The binder covered a broad surface of fatty acid-binding protein 1-like isoform X1 from Lineus longissimus, where helices, strands and loops presented hydrophobic side chains interspersed with charged ones. It was a 90-residue minibinder that met this surface with three helices. All structures and effects on binding described here were computed, and none has been tested by experiment.

Target sequence: MIMSLDQVVGSWEYDTSENVEEYMDDLGLSDEMKEKARQSQPRYEIEHDGTTWTFRAIMGDFKRETKFKLGEAFQTSTIDGREVTSTVRQDGNKLVEEQAHPAFNSTITRWVEGDNLMMTITAKSVMCKVKYRKTD

Starting binder sequence: LSEFAERQIREFNQRMREAFDEAYAEIEEAARNGTLTKETIRSAQDDYYASFGEDAEELIRKVREHDEDNGEDDDDVEAVYEYLLLFLFQ

Folding the sequences together gives this model.
Amino acid sequence: MIMSLDQVVGSWEYDTSENVEEYMDDLGLSDEMKEKARQSQPRYEIEHDGTTWTFRAIMGDFKRETKFKLGEAFQTSTIDGREVTSTVRQDGNKLVEEQAHPAFNSTITRWVEGDNLMMTITAKSVMCKVKYRKTD
Amino acid sequence: LSEFAERQIREFNQRMREAFDEAYAEIEEAARNGTLTKETIRSAQDDYYASFGEDAEELIRKVREHDEDNGEDDDDVEAVYEYLLLFLFQ
């Protein structure tokens, strides 16, 4: 039933993460960028109108929106210029995003535990886990 | 955010699109030639992310120098960091 996914809807602020240092190394971030990332306070917003979902990542005055329908492939560009094909599907109480490209695949999984939005990101060989707490 | 910093961000984005296209073209060429392996894919990925790190550092350096030359402290530099970190928290 779709009502279990409505728990991810809301506004979320960064709390903590696991394996973020390894994830940053996997992505090639410079030492200066890694230090800034350690000090950052990203926010995340999720909404839908019953059919179209919006994922919104926020850092300071910048935001990145992704709009999609479950099960329908869509094209997106990352802020670093990557062109990827994404599909988001429901798997139980989780939203599973597969970013598919012949060279650059990743899986992003989002779900709620209590008052927290959990997210895992897998890139290359490392899985990073991020926990956001509800702010609304 | 100043017009100078906005221009530097646009140029950075353009260079990253070009780097991505180059990495993809290398993988396609190896596939056509029958030389594609997991190691060649990993090498193209590593090169791309190294370019991201280098170009991000250069972007920050240019904006920082411009702010210092005009007597401005760090306002644009911090905004550029925030822009770049959106990549991390998809």

Each step made one or two swaps in the binder and was compared with the current lead, the best design up to that point.

## Step 1: positions 79 and 88

What tryptophan in place of both Ala79 and Leu88 did, basically, was reduce predicted binding. Both sat in helix 3. Trp79 gained contact with target Phe62, which alanine had only grazed. Leu88, however, had rested against target Tyr23 and Met24, whereas Trp88 brushed several residues without settling on any. The bulky ring may have fitted poorly there.

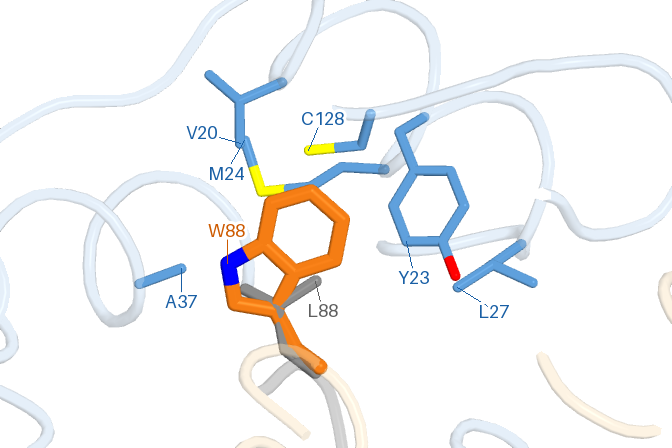
Tryptophan in place of Leu88 near target Tyr23 and Met24, with the old side chain gray, the new one orange and target residues blue. These views use one predicted model apiece and draw its polar contacts as dashes; the text follows the consensus of the predictions, so the two can differ.

## Step 2: positions 49 and 82

The modeled complex suggested that histidine in place of Tyr49, with aspartate in place of Glu82, left binding about the same. In helix 2, His49 kept contact with target Leu27 and Lys124 and hydrogen-bonded to the lysine, but lost Phe104. In helix 3, the shorter Asp82 kept target Met59 and lost Phe62. Polar gains may have offset lost packing. The starting design remained the current lead.

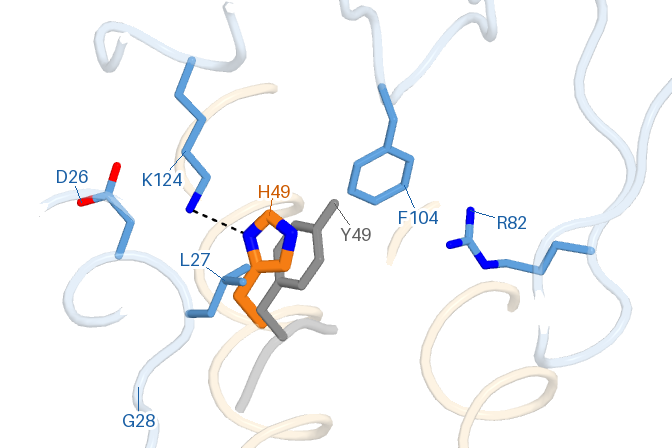
Histidine in place of Tyr49, with target Leu27, Phe104 and Lys124.

## Step 3: positions 42 and 85

Isoleucine in place of Arg42 and alanine in place of Leu85 strongly disfavored binding in the prediction. Arg42 had lain against target Lys124, and Leu85 against target Met33, Lys36 and Ala37. The variant could not be placed reliably on the target. Trimming leucine to a methyl group plausibly removed important packing, though either swap could have been responsible.

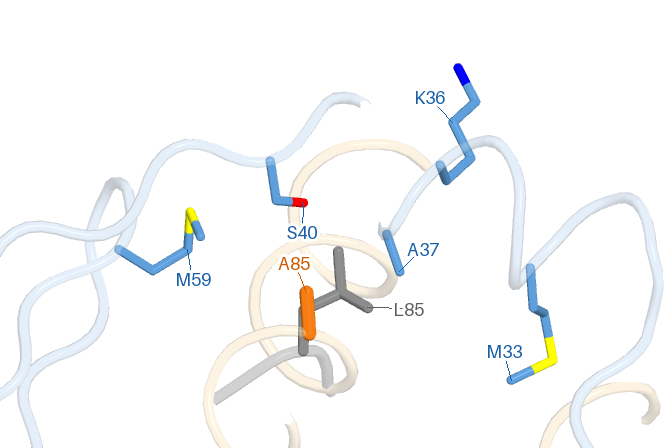
Alanine in place of Leu85, with target Met33, Lys36 and Ala37.

## Step 4: positions 64 and 82

Per the calculations, glutamate in place of Arg64 and arginine in place of Glu82 appeared to compromise binding. The binder's Arg64, in helix 2, had formed a salt bridge with target Glu32, and the swap brought two negative charges together instead. The new arginine at 82 still lay against target Met59 and Phe62, so repulsion at 64 seemed the likelier cause.

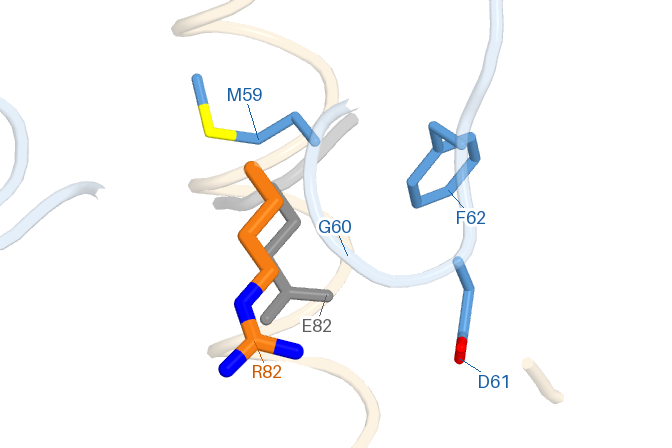
Arginine in place of Glu82, with target Met59, Asp61 and Phe62.

## Step 5: positions 83 and 86

From what the model said, methionine in place of Tyr83 and phenylalanine in place of Leu86 likely diminished binding. Met83 kept target Phe62 and added Ile79. Leu86 had nestled among target Ala57, Ile58, Met59, Phe62, Lys63 and Ile79; Phe86 lost the last two and reached the target's Arg64. Binder Gln90 also lost its hydrogen bond to target Gln99. A rigid ring may have suited this crowded spot less well than leucine.

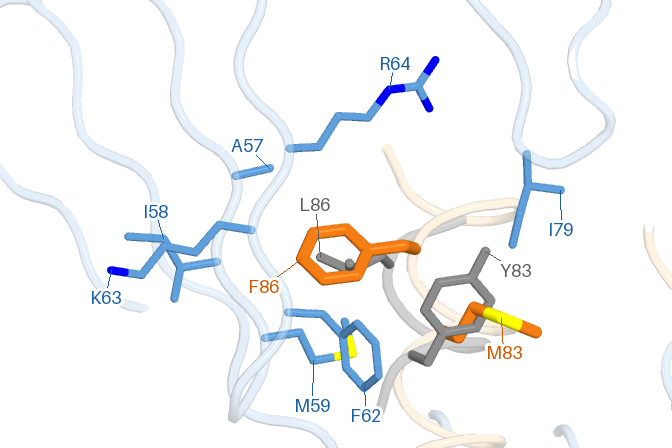
Phenylalanine in place of Leu86 and methionine in place of Tyr83, with target Met59, Phe62 and Ile79.

## Step 6: position 81

Once phenylalanine stood in place of Tyr81, predicted affinity was higher. The ring in helix 3 still lay against target Glu32, Met33 and Lys36, although the hydrogen bond to Glu32 went with the hydroxyl. Binder Ile60 also gained contact with Met33. Since a polar group must shed water to enter an interface, that bond may not have repaid its cost. This variant became the current lead.

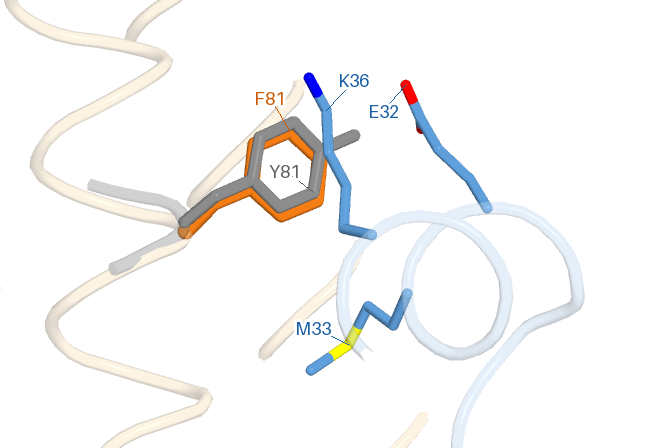
Phenylalanine in place of Tyr81, with target Glu32, Met33 and Lys36.

## Step 7: positions 49 and 82

What tryptophan in place of Tyr49 and aspartate in place of Glu82 did, basically, was boost predicted binding. Trp49 lay against target Leu27 and Lys124 but gave up Phe104, while Asp82 retained both target Met59 and Phe62. Helix 1 gained contacts with target Asp80 and Arg82, as binder Tyr48 lost some there.

A broad indole can cover both a leucine and the hydrocarbon stem of a lysine, which may have helped. The same aspartate had accompanied no gain in step 2, but that design also differed at position 81, so tryptophan's share was uncertain. Both swaps were carried forward.

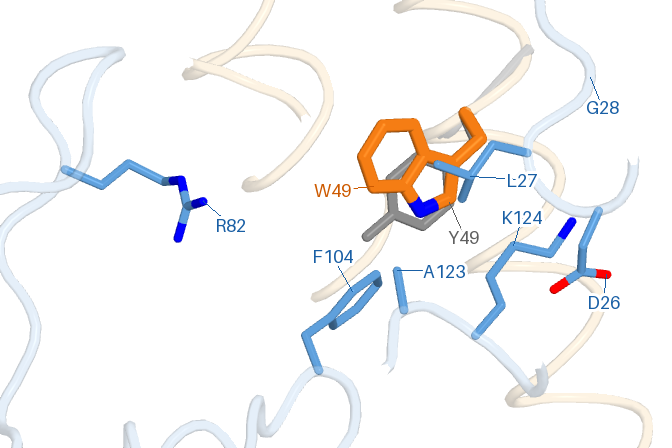
Tryptophan in place of Tyr49, with target Leu27, Phe104 and Lys124.

## Step 8: positions 81 and 90

The modeling suggested that alanine in place of Phe81, with tyrosine in place of Gln90, greatly loosened binding. Phe81 had covered target Glu32, Met33 and Lys36, and the terminal Gln90 had hydrogen-bonded to target Gln99 beside Ile108 and Ile121. No dependable arrangement emerged for the variant. Removing one ring may have left a gap, and adding the other may have crowded the chain's end.

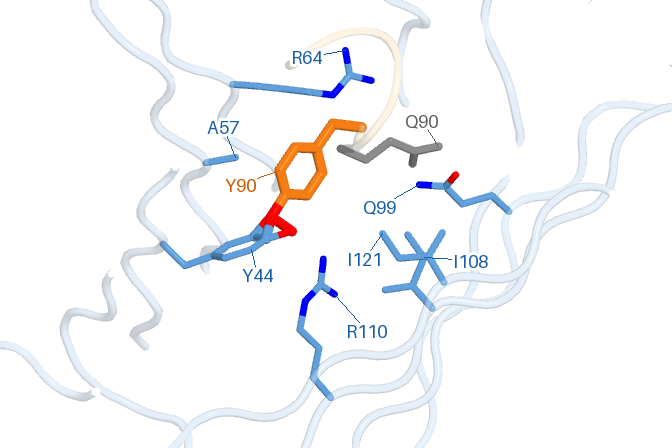
Tyrosine in place of Gln90, with target Gln99, Ile108 and Ile121.

## Step 9: positions 64 and 86

Aspartate in place of Arg64 and isoleucine in place of Leu86 disfavored modeled binding. Asp64 lost the salt bridge to target Glu32 and found no lasting partner. Ile86 kept most of leucine's neighbors and added target Ile58 and Arg64, but lost target Ile79, as Phe86 had. Either the missing charge pair or the altered fit could have explained the result.

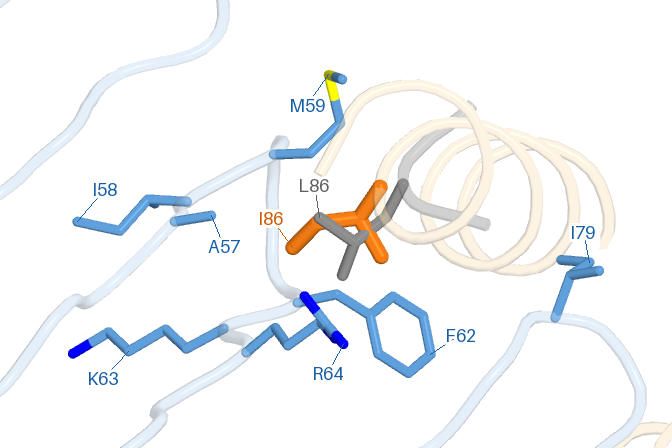
Isoleucine in place of Leu86, with target Ala57, Met59, Phe62 and Ile79.

## Step 10: positions 81 and 83

Per the calculations, aspartate in place of Phe81 and threonine in place of Tyr83 appeared to compromise binding severely. In the current lead, Tyr83 touched target Phe62 and Ile79 and hydrogen-bonded to the latter's backbone. The variant's position on the target was uncertain. It had lost two aromatic rings, and an acid at 81 would probably have been unwelcome beside target Glu32 and Met33.

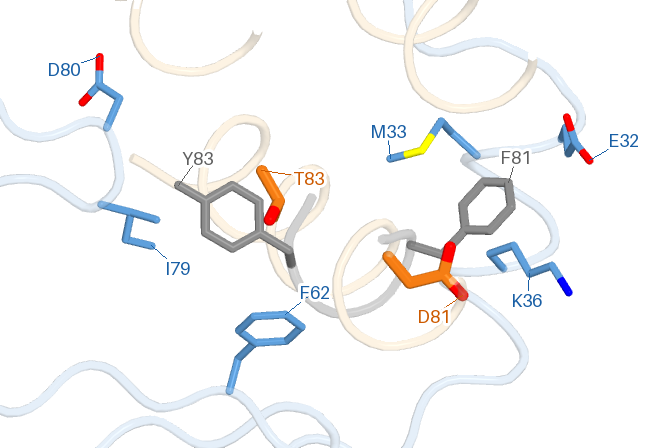
Aspartate in place of Phe81 and threonine in place of Tyr83, laid onto the earlier design's pose, with target Glu32, Met33, Phe62 and Ile79.

## Step 11: positions 64 and 84

From what the model said, glutamine in place of Arg64 and isoleucine in place of Leu84 likely diminished binding by a wide margin. Gln64 replaced the salt bridge to target Glu32 with a hydrogen bond, and Ile84 still touched target Met33. These modest changes did not explain so large a drop, though isoleucine branches near the backbone and generally suits a helix less well than leucine.

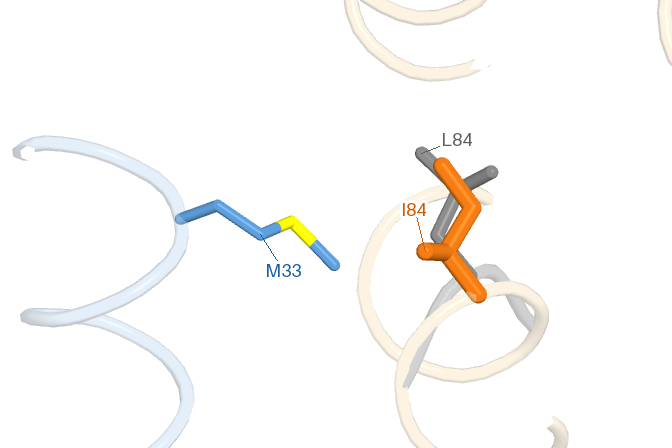
Isoleucine in place of Leu84, with target Met33.

## Step 12: positions 24 and 45

Once glycine stood in place of Tyr24 and methionine in place of Gln45, expected affinity was much lower. Tyr24 had only skimmed target Pro102, and Gly24 did likewise with Ala103. Met45 kept target Phe104 but lost Lys124, as did binder Trp49. Glycine's flexibility may also have destabilized helix 1, a cost that contacts alone would not reveal.

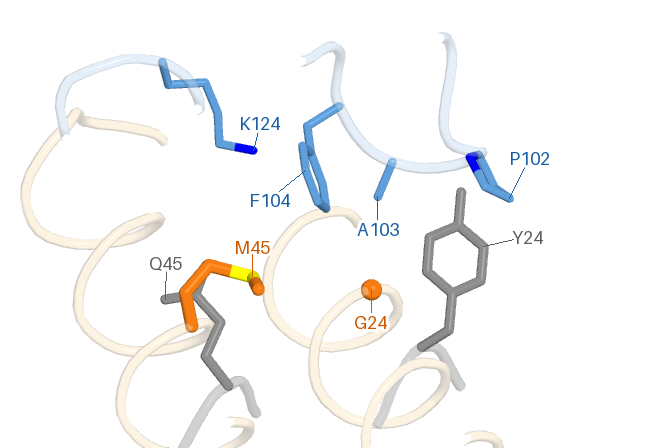
Methionine in place of Gln45 and glycine in place of Tyr24, with target Pro102, Ala103, Phe104 and Lys124.

## Step 13: positions 1 and 85

What glutamate in place of Leu1 and threonine in place of Leu85 did, basically, was reduce predicted binding. At the start of the chain, Glu1 still touched target Phe62 but brought its negative charge near target Asp61. Thr85 kept target Met59 and traded Lys36 and Ala37 for Ser40. Repulsion and a smaller, more polar side chain could each have contributed.

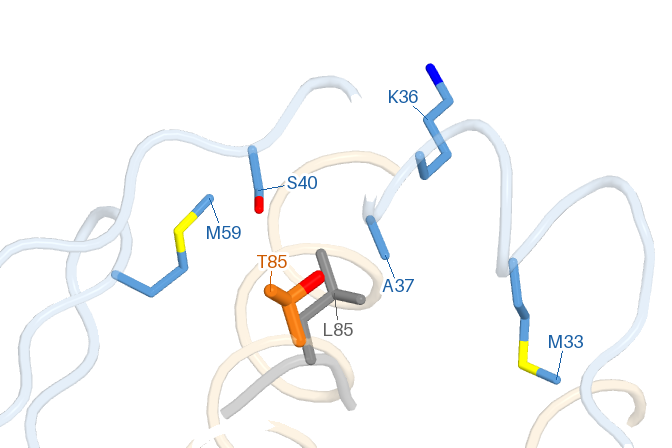
Threonine in place of Leu85, with target Lys36, Ala37, Ser40 and Met59.

## Step 14: positions 1 and 45

The modeled complex suggested that lysine in place of Leu1, with methionine in place of Gln45, loosened binding. Lys1 left target Phe62, while Met45 left target Phe104 and Lys124 and merely grazed Met127. The binder shifted as a whole, and its Phe20 lost target Arg82 and His101. A new salt bridge from binder Asp21 to target Arg82 apparently did not compensate.

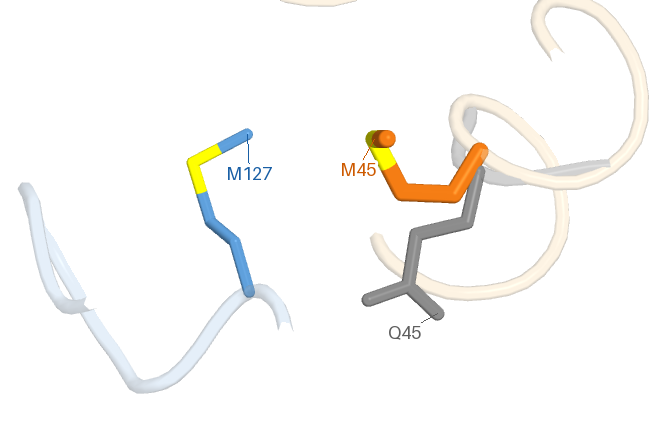
Methionine in place of Gln45 near target Met127, with the old binder laid onto the new pose.

## Step 15: position 27

Valine in place of Ile27 had a roughly neutral influence on predicted binding. One carbon smaller, this helix 1 residue kept target Ala103 but no longer reached Phe104. Other binder residues also covered Phe104, so the contact may have been dispensable. The current lead kept isoleucine.

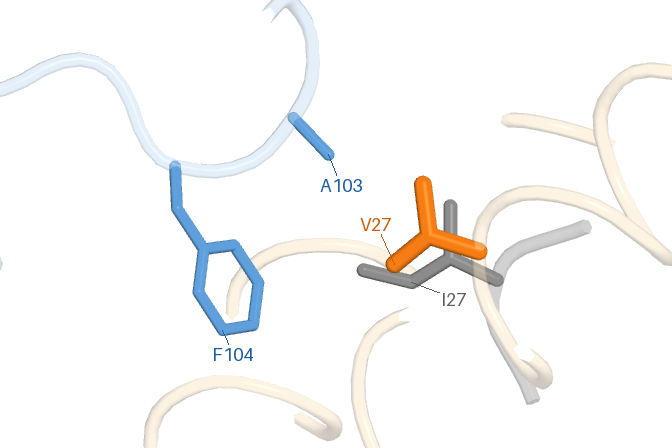
Valine in place of Ile27, with target Ala103 and Phe104.

## Step 16: position 83

Per the calculations, phenylalanine in place of Tyr83 appeared to compromise binding. The ring kept target Phe62 but lost both the contact with Ile79 and the hydrogen bond to its backbone. Binder Asn13 and Met16 also lost target Asp80. The same chemical change had helped at position 81, but here the hydroxyl probably secured the binder to a target loop.

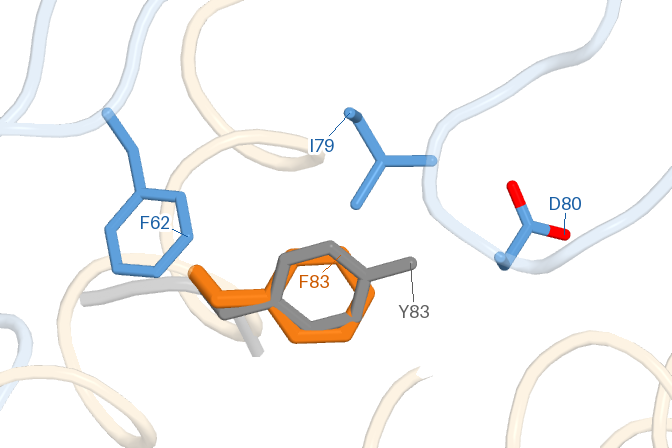
Phenylalanine in place of Tyr83, with target Phe62, Ile79 and Asp80.

## Step 17: positions 53 and 88

From what the model said, alanine in place of Gly53 and valine in place of Leu88 likely enhanced binding. Ala53 lightly touched target Gly28, where glycine had made no lasting contact. Val88 preserved what Leu88 had in the current lead: contact with target Leu29 and a backbone hydrogen bond to target Tyr23. The contacts thus explained little. Alanine may have steadied helix 2, or valine may have fitted more easily. Both swaps were kept.

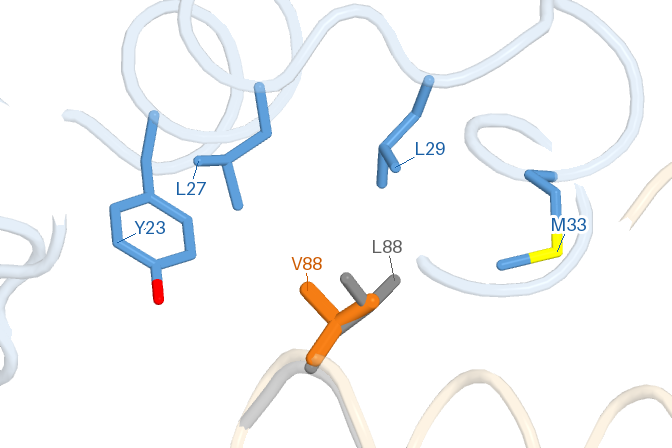
Valine in place of Leu88, with target Tyr23, Leu27, Leu29 and Met33.

## The resulting design

Step 17 gave the best design overall, with a confidently modeled interface and far better predicted binding than the start. It carried Trp49, Ala53, Phe81, Asp82 and Val88.

Final binder sequence: LSEFAERQIREFNQRMREAFDEAYAEIEEAARNGTLTKETIRSAQDDYWASFAEDAEELIRKVREHDEDNGEDDDDVEAVFDYLLLFVFQ

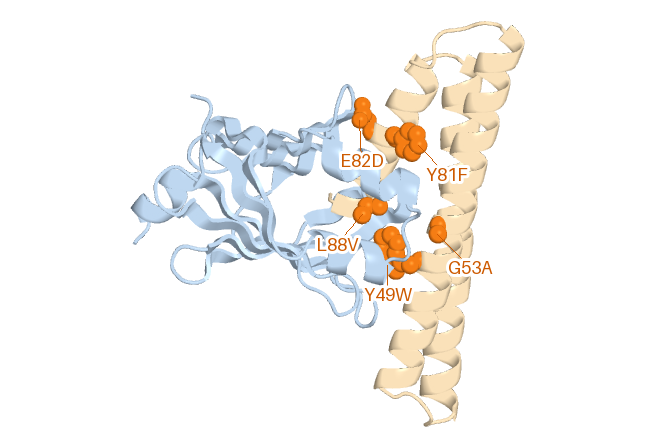
The whole final complex, with the target pale blue, the binder pale orange and side chains that differ from the start as orange spheres.

The predictions favored a largely hydrophobic helix 3 as the heart of the interface. Single swaps gave the firmest evidence: phenylalanine at 81 against target Met33, and tyrosine at 83, with its hydroxyl available to the backbone of target Ile79. Paired swaps supported, less directly, leucines at 84 to 86, a compact aliphatic residue at 88 and glutamine at 90. Aspartate served at 82, while Phe87 and Phe89 made hydrophobic contacts but were never varied.

In helix 2, the favored design had arginine at 64 opposite target Glu32, tryptophan at 49 over target Leu27 and Lys124, glutamine at 45 beside target Phe104, and alanine at 53. In helix 1, position 27 accepted isoleucine or valine.

The predictions argued against acids near target Glu32 or Asp61, small or polar replacements at 81 and 85, tryptophan at 88 and glycine at 24. Each was tried only alongside another swap, so these cautions remained provisional.